# Reshaping a nanobody against translation initiation factor IF-1

The target is bacterial translation initiation factor IF-1.

Target sequence: MQKRDEIEIEGKVIDVLPNTLFRVEIEKSLDVPELVGRVILCHISGKMRMHYIRLLEGDRVRAEMSPKYDLDKGRITFRLK

Starting nanobody sequence: QLQLVETGGGLVKPGGSLRLSCVVSGFSINNQFMAWVRQAPGKELEWVSTIYTGTGPSYYEDSVRGRFTISTDNAKNTLYLQMSSLKPEDTAVYYCARYLYDPATGRSYFDPWGQGTQVTVSS

Predicted structure:
């Protein structure tokens, strides 16, 4: 599958905020290891919303970041085990 | 004193090519996120391309993918944008910039910015 020019990261939800927002601490970024340790503000993907996925503090997630949006925001695409 | 100086802009016909340069002084571009951003007349700033100079991945706005190539010469502390297959829609002032991450606030933003170089694509 071709990349959509987004940076894929994995991280841990460290804060659950109003309006389905989450703070995620980045734990892994194979392409850009400098991102590890940053905390980014994330929303959930439309597919996760459609499937009523709920995220809690401590959940591990996969998310995508775009350089277009200042590298401090992400979209959670998957809840990891 | 941090400074970014863009050069290489000019007037070019559609289908032409230009290479923009951004010479950086006051900080090293090594292990940085560096970007090209443009502003067409009467338009908002538009992100063009980003490179992470440590491991080398690069990212492009959809309309320039396959036509533009971002690169660096870290030894010369210089960022480049090779533009080809230029279109009138590419007409803009092109800026280079560095992403700065503030761990205390968790915010990332462009600092510093260059002065810009004009690219005009016209018949």
């Amino acid at each position: 599958m071709q990349k959509r020019d987004e940076i894929e990261i994995e991280g841990k939800v460290i804060d659950v905020l109003p309006n389905t927002l989450f703070r995620v601490e980045i734990e892994k970024s194979l392409d850009v290891p400098e991102l590890v340790g940053r905390v980014i503000l994330c929303h959930i993907s439309g597919k996760m919303r459609m499937h009523y996925i709920r995220l809690l503090e401590g959940d591990r997630v996969r998310a995508e970041m775009s350089p277009k949006y200042d590298l401090d925001k992400g979209r959670i695409t998957f809840r990891l085990k | 004193q941090l400074q970014l100086v863009e050069t290489g802009g000019g007037l070019v016909k559609p289908g032409g090519s230009l290479r923009l340069s951004c010479v950086v002084s006051g900080f090293s571009i090594n292990n940085q996120f560096m970007a090209w951003v443009r502003q067409a007349p009467g338009k908002e700033l538009e992100w063009v391309s980003t490179i992470y100079t440590g491991t080398g991945p690069s990212y492009y706005e959809d309309s320039v993918r396959g036509r533009f190539t971002i690169s660096t010469d870290n030894a010369k502390n210089t960022l480049y944008l090779q533009m080809s297959s230029l279109k009138p829609e590419d007409t803009a002032v092109y800026y280079c910039a560095r992403y700065l991450y503030d761990p205390a606030t968790g915010r990332s933003y462009f600092d510093p910015w260059g002065q810009g170089t004009q690219v005009t694509v016209s018949s």

All structures and effects on binding here are computed predictions, not measurements.

## Round 1: G106E

With G106E on the binder, predicted affinity rises relative to the starting design. Gly106, in CDR3, only grazes the target's Val39 and Asp72, whereas glutamate rests against Val39 and forms a salt bridge with target Arg23. A side chain that reaches both residues probably outweighs the loss of a hydrogen bond from the binder's Tyr60 backbone to target Asp5. This variant becomes the working design.

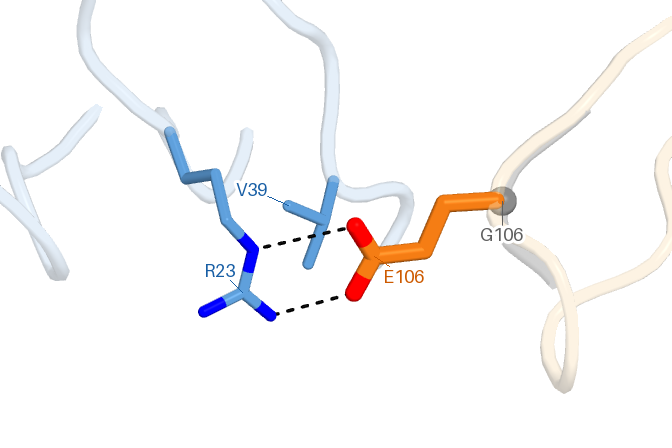
G106E beside target Arg23 and Val39, with the old side chain in gray, the new one in orange and target residues in blue. Only one of the repeated predictions is pictured each time, with dashes for its possible hydrogen bonds; some don't hold up in repeat predictions, and the text doesn't count them.

## Round 2: Y59R

Our calculations indicate that Y59R strongly disfavors complex formation. Tyr59, in CDR2, lies against the target's Asp5, Ile7 and Pro67; with arginine, the model cannot place the binder reliably. A positive charge might look attractive near Asp5, but the nonpolar Ile7 and Pro67 are probably better served by a ring. Tyr59 stays.

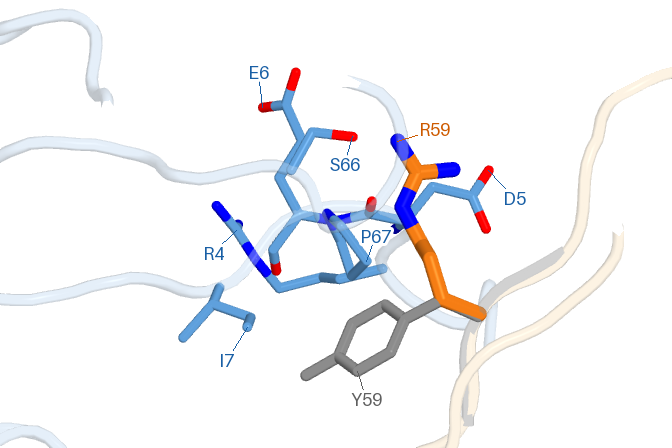
Y59R laid onto the earlier design's pose, with target residues including Asp5, Ile7 and Pro67.

## Round 3: R107H

R107H seems to leave predicted affinity intact. Arg107 in CDR3 makes only glancing contact with target Asp72, and histidine forms a hydrogen bond to it. That bond brings no clear benefit, perhaps because it competes with water, and the working design keeps arginine.

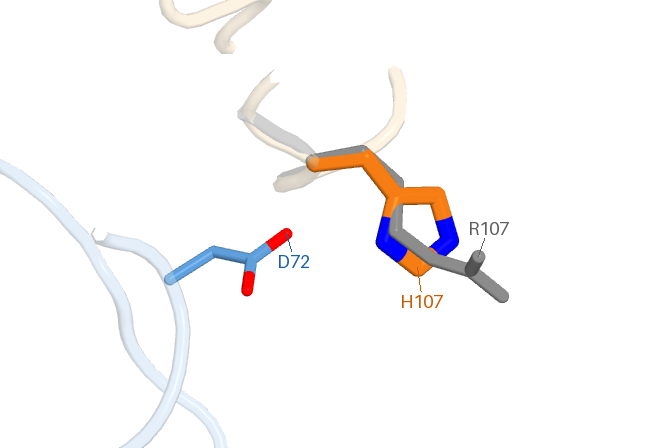
R107H beside target Asp72.

## Round 4: P57A/E106G

According to the structural model, P57A/E106G greatly decreases binding. In CDR2, Pro57 skims the target's Asp31 and Val32, while alanine settles against Asp31 and binder Thr55 gains contact with target Pro33. Glycine at 106 gives up the salt bridge to target Arg23 and the packing against Val39.

Elsewhere, binder Phe33 loses target Ile7, and binder Tyr99 shifts its hydrogen bonding from the target backbone at Pro67 to Tyr69 and Leu71. Round 1 makes the loss of glutamate a likely contributor, though this pair cannot show what alanine does alone. Neither change is kept.

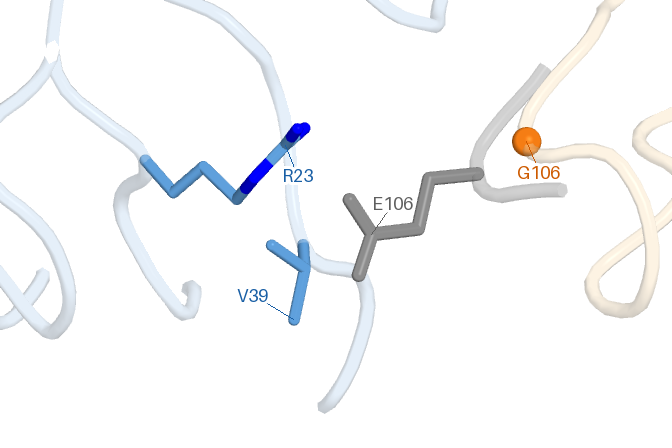
E106G with target Arg23 and Val39.

## Round 5: T53S/S58A

The T53S/S58A variant has lower predicted affinity than the working design. Both changes lie in CDR2. Position 53 has no consistent target contact as either residue, and alanine at 58 loses serine's faint touch on target Lys3 and Arg4. In CDR3, Tyr99 loses its hydrogen bond to target Pro67, although Tyr101 gains contact with target Asp72 and Ser108 bonds to the backbone of target Leu71. The cost may be indirect and cannot be assigned to either change, and both are dropped.

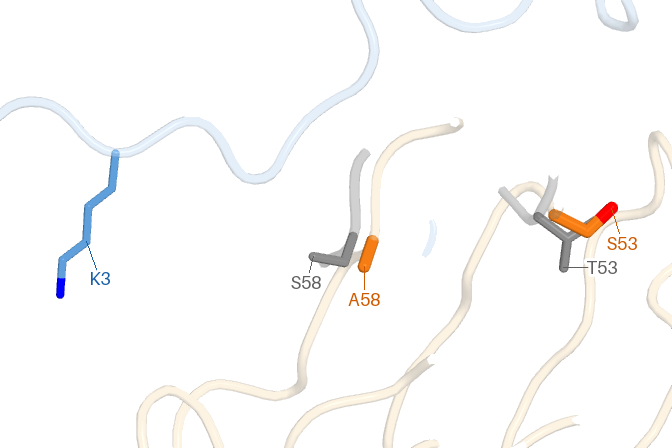
T53S/S58A with target Lys3.

## Round 6: Y101P

The calculations indicate that Y101P heavily disfavors the complex. Tyr101 in CDR3 leans on target Arg38 and hydrogen-bonds to the backbone of target Val39. The proline variant has no dependable binding geometry. Proline removes the aromatic ring and hydroxyl and also restricts the loop backbone, any of which could matter. Tyr101 stays.

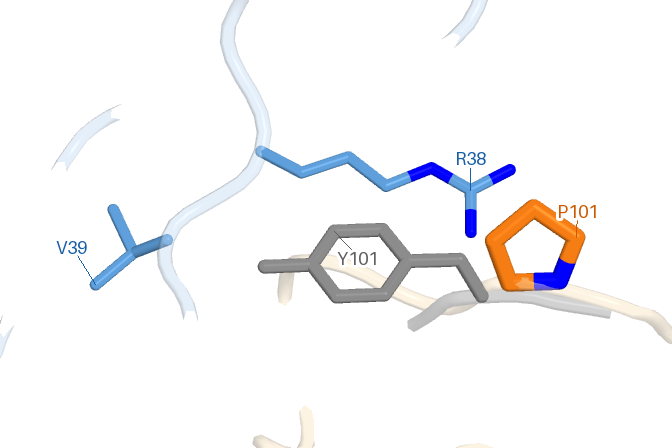
Y101P superimposed on the earlier design's pose, with target Arg38 and Val39.

## Round 7: Y52M

Y52M appears to diminish predicted affinity sharply. Tyr52 in CDR2 covers target Val32 and Glu34, where a loop runs into a helix. With methionine, the model finds no convincing placement for the binder. A flexible nonpolar chain is apparently a poor substitute for tyrosine's broad, rigid face, and the change is dropped.

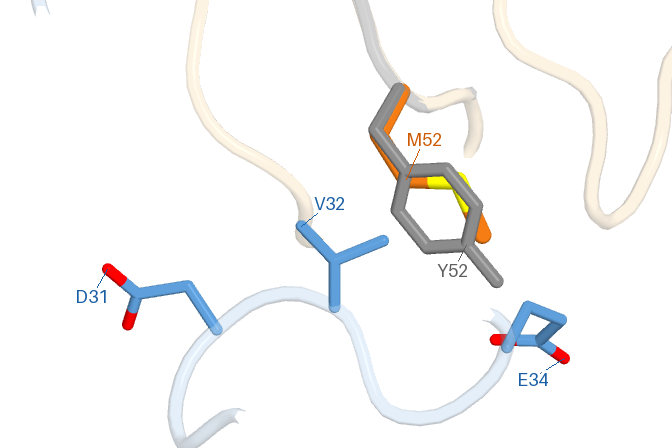
Y52M laid onto the earlier design's pose, with target Asp31, Val32 and Glu34.

## Round 8: Y99F

In the structural model, Y99F decreases binding. Tyr99 in CDR3 contacts target Leu71 and hydrogen-bonds to the backbone of target Pro67. Phenylalanine keeps Leu71 and adds target Asp70, while binder Ser108 gains a bond to the Leu71 backbone, but the Pro67 bond is gone. Since only the hydroxyl is removed, that bond is probably worth more than the replacement contacts. Tyr99 stays.

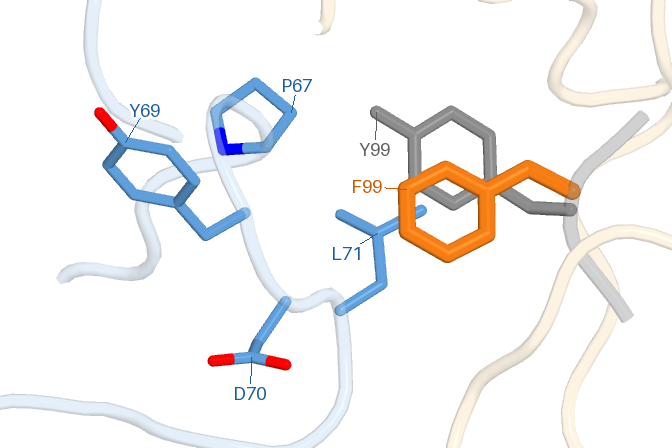
Y99F among target Pro67, Tyr69, Asp70 and Leu71.

## Round 9: Y101L

With Y101L on the binder, predicted affinity falls far below that of the working design. Leucine still meets target Arg38 and also touches Asp72, and binder Ser108 again bonds to the backbone of target Leu71. Leucine cannot, however, hydrogen-bond to the target's Val39 backbone. Together with the proline result, this suggests that the site needs tyrosine's shape and polar tip, so Tyr101 remains.

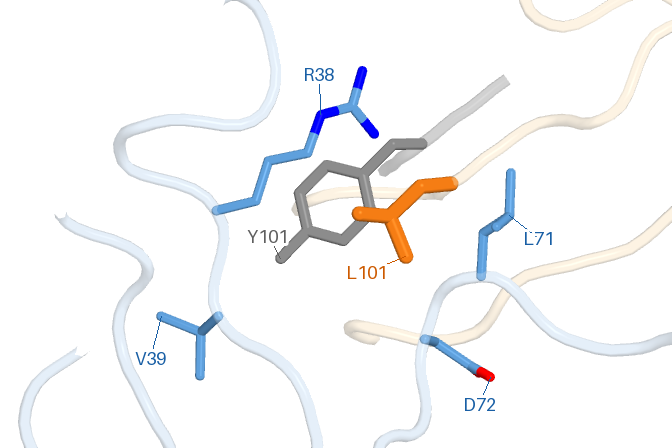
Y101L with target Arg38, Val39, Leu71 and Asp72.

## Round 10: Y52H

Our calculations indicate that Y52H strongly disfavors binding. The modelled pose becomes too uncertain to say what replaces tyrosine's contacts with target Val32 and Glu34. Histidine is aromatic but smaller and more polar, so a ring alone seems no more sufficient than methionine's hydrophobicity. The working design keeps Tyr52.

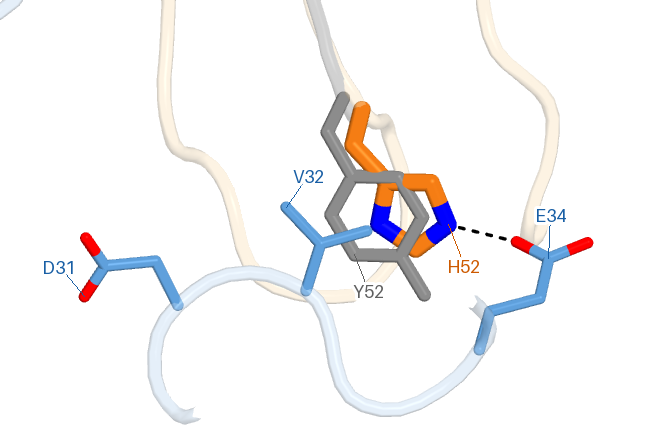
Y52H overlaid on the earlier design's pose, with target Asp31, Val32 and Glu34.

## Round 11: Y99I/E106G

Y99I/E106G seems to diminish computed affinity. Isoleucine preserves contact with target Leu71 but cannot bond to the Pro67 backbone. Glycine loses target Arg23 and only brushes Val39 and Asp72, and binder Phe33 parts from target Ile7. Each change removes an interaction that looks useful in earlier rounds, so both may contribute. Neither is carried forward.

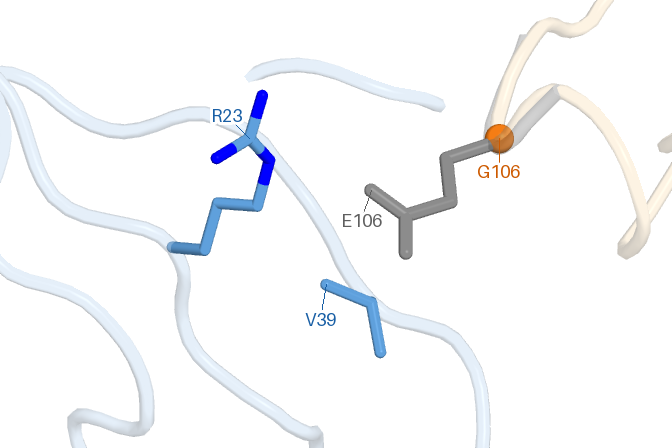
The E106G part of the pair, with target Arg23 and Val39.

## Round 12: P57V/R107K

According to the model, P57V/R107K leaves binding essentially unaffected. Valine makes fuller contact with target Asp31 than proline does, and binder Tyr52 picks up target Pro33. At 107, arginine's slight contact with target Asp72 gives way to a lysine near the similarly charged target Lys73. A gain and a penalty may cancel, or both may be negligible. The working design is unchanged.

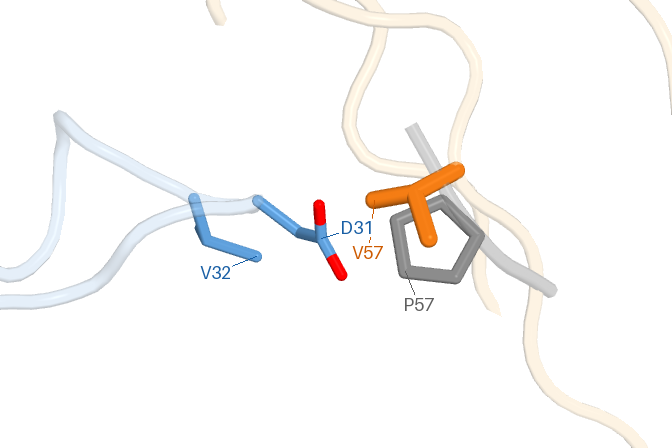
P57V beside target Asp31 and Val32.

## Round 13: F33L/P103K

The F33L/P103K variant has higher predicted affinity than the working design. In CDR1, Phe33 touches the target's Ile7, Val32, Leu35 and Leu71, of which leucine retains Val32 and Leu71. Position 103 in CDR3 makes no lasting target contact before or after. Meanwhile, binder Tyr52 gains target Pro33, and the binder's Tyr60 backbone recovers its hydrogen bond to target Asp5.

The smaller leucine may let neighboring residues seat better, or lysine may act through loop shape or overall charge. The pair does not separate these possibilities, and both changes enter the working design.

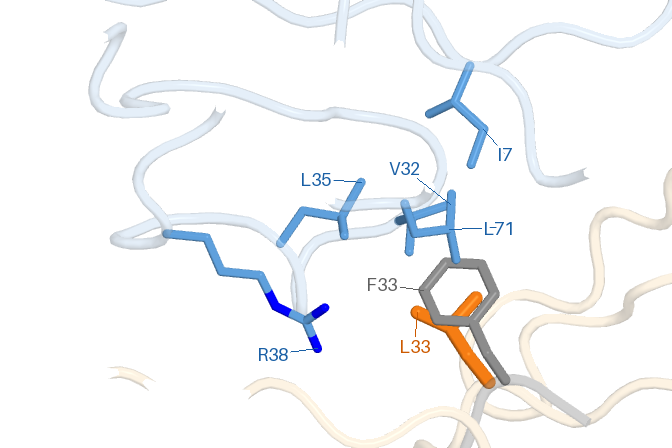
F33L among target Ile7, Val32, Leu35, Arg38 and Leu71.

## Round 14: R107K

By our calculations, R107K is about neutral toward complex formation. In the current working design, Arg107 forms a salt bridge with target Asp72 while sitting near target Lys73. Lysine loses the bridge and keeps the positive neighbor. As with histidine earlier, the exact pairing here seems to matter little. Arg107 stays.

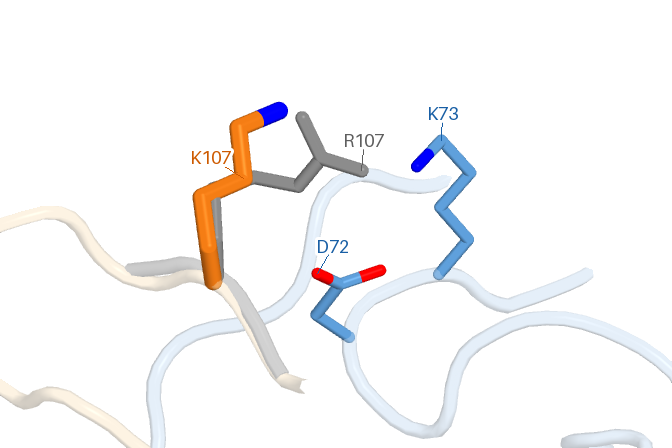
R107K with target Asp72 and Lys73.

## Round 15: Y99R/Y101D

Y99R/Y101D appears to cut predicted affinity severely. The binder loses the tyrosines that bond to the target backbone at Pro67 and Val39 and lie against Leu71 and Arg38, and no trustworthy pose emerges. Aspartate could in principle pair with target Arg38, but charged side chains apparently cannot stand in for these rings. Their separate costs are unknown, and both changes are discarded.

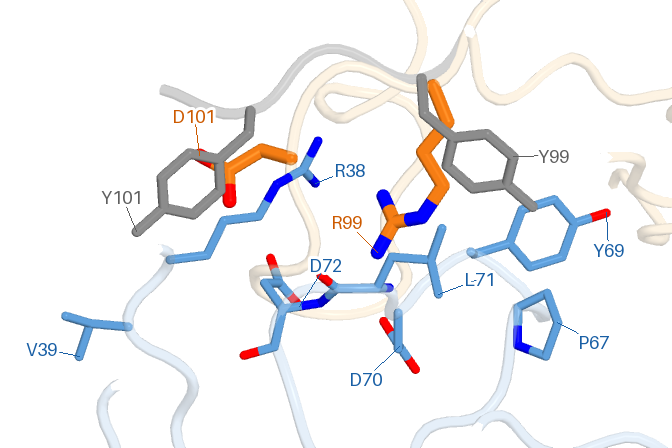
Y99R/Y101D laid onto the earlier design's pose, with target residues including Arg38, Val39, Pro67 and Leu71.

## Round 16: E106Q

In the structural model, E106Q leaves binding about the same. Glutamine maintains the packing against target Val39 and replaces the salt bridge to target Arg23 with a hydrogen bond. This refines round 1: the advantage over glycine probably comes from reach, packing and a polar partner for Arg23, with the negative charge being optional. The working design retains Glu106.

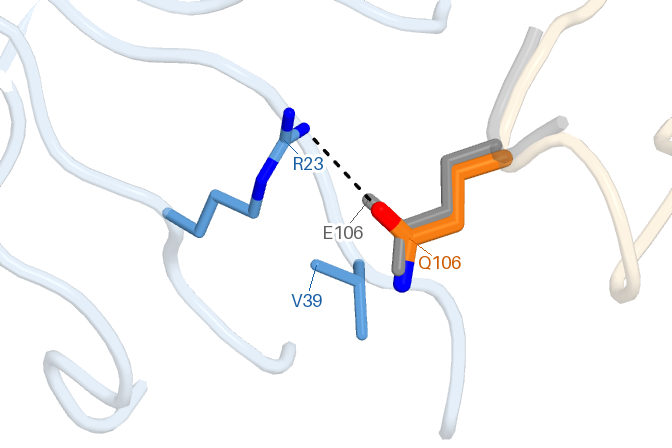
E106Q beside target Arg23 and Val39.

## Round 17: P57A

With P57A on the binder, predicted affinity increases over the working design. Proline by now rests against target Asp31, and alanine does too. The new contact is nearby, between binder Thr55 and target Pro33, suggesting that removing proline's constraint lets CDR2 settle against the helix.

Round 4 includes the same change, so the drop there probably reflects the loss of Glu106 or the different surrounding sequence. Ala57 joins the working design.

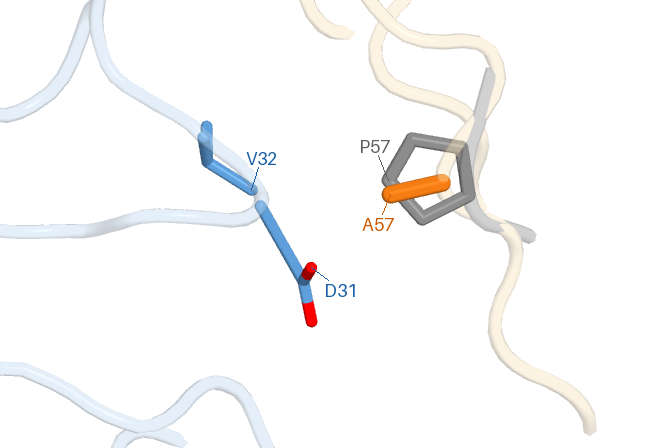
P57A beside target Asp31 and Val32.

## Round 18: T105I

Our calculations indicate that T105I is roughly neutral toward complex formation. Neither threonine nor isoleucine at this CDR3 position holds a contact with the target, so the added nonpolar surface presumably has nothing to bury itself against. Thr105 stays.

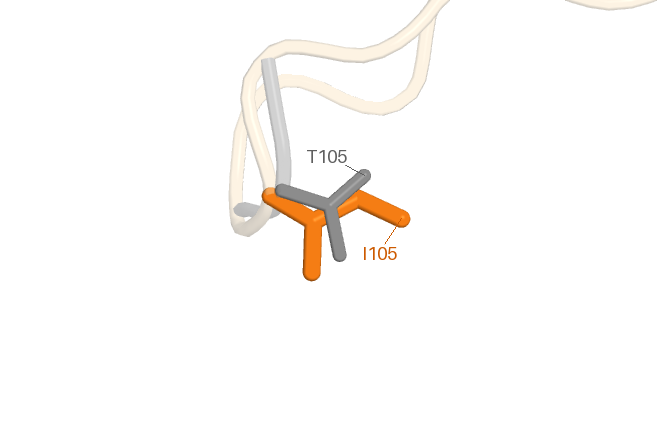
T105I, with no target residue close enough to be drawn.

## Round 19: Y52M/Y59R

Y52M/Y59R seems to weaken predicted affinity greatly. In the working design, Tyr52 spans target Val32, Pro33 and Glu34, while Tyr59 contacts target Asp5, Glu6, Ile7, Val32 and Pro67. Without these rings the binder's placement is uncertain, just as with either change alone. The intervening gains apparently do not compensate, and both tyrosines stay.

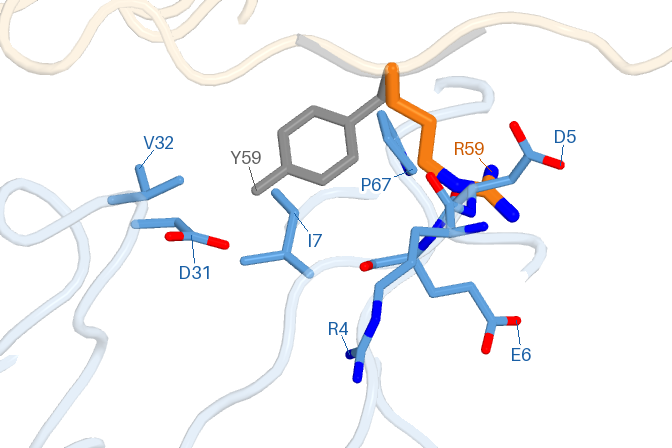
Y59R overlaid on the earlier design's pose, with target residues including Asp5, Glu6, Ile7, Val32 and Pro67.

## The final design

The best design is the one from round 17. It carries F33L/P57A/P103K/G106E and is predicted to bind far better than the start, with a confidently modelled interface.

Final sequence: QLQLVETGGGLVKPGGSLRLSCVVSGFSINNQLMAWVRQAPGKELEWVSTIYTGTGASYYEDSVRGRFTISTDNAKNTLYLQMSSLKPEDTAVYYCARYLYDKATERSYFDPWGQGTQVTVSS

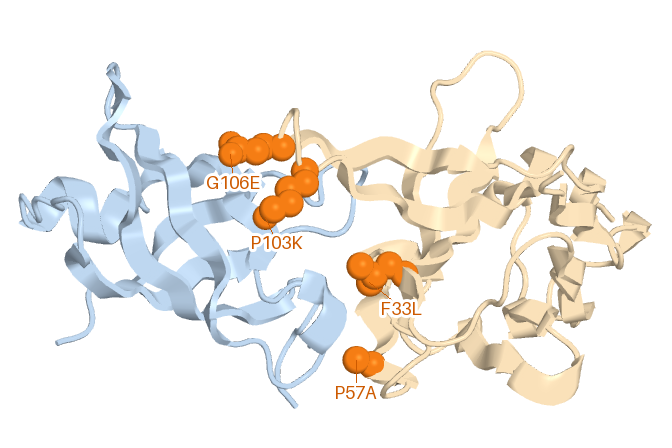
The whole final complex, with the target in pale blue, the binder in pale orange and side chains that differ from the start as orange spheres.

## What IF-1 wants from a binder

Above all, the predictions favor tyrosines at binder positions 52, 59, 99 and 101. In CDR2, Tyr52 covers the target from Val32 to Glu34, and Tyr59 spans the surface around Ile7 and Pro67. In CDR3, Tyr99 and Tyr101 combine packing against target Leu71 and Arg38 with hydrogen bonds to the target backbone.

Around these, the predictions favor a long polar side chain at binder position 106, glutamate or glutamine, to reach target Arg23 and Val39. They also favor alanine over proline at 57 when Glu106 is present. Leucine at 33 suits target Val32 and Leu71, although its benefit is seen only together with binder Lys103. Framework Trp47 against target Pro67 and Lys68, and framework Arg65 paired with target Asp5, also form part of the modelled interface, but their importance is untested.

Binder positions 105 and 107 tolerate the changes tried without a predicted gain. The predictions argue against returning 106 to glycine, making T53S/S58A together, or trading an interface tyrosine for a charged, aliphatic or smaller residue. At 99, even losing the hydroxyl is expected to weaken binding.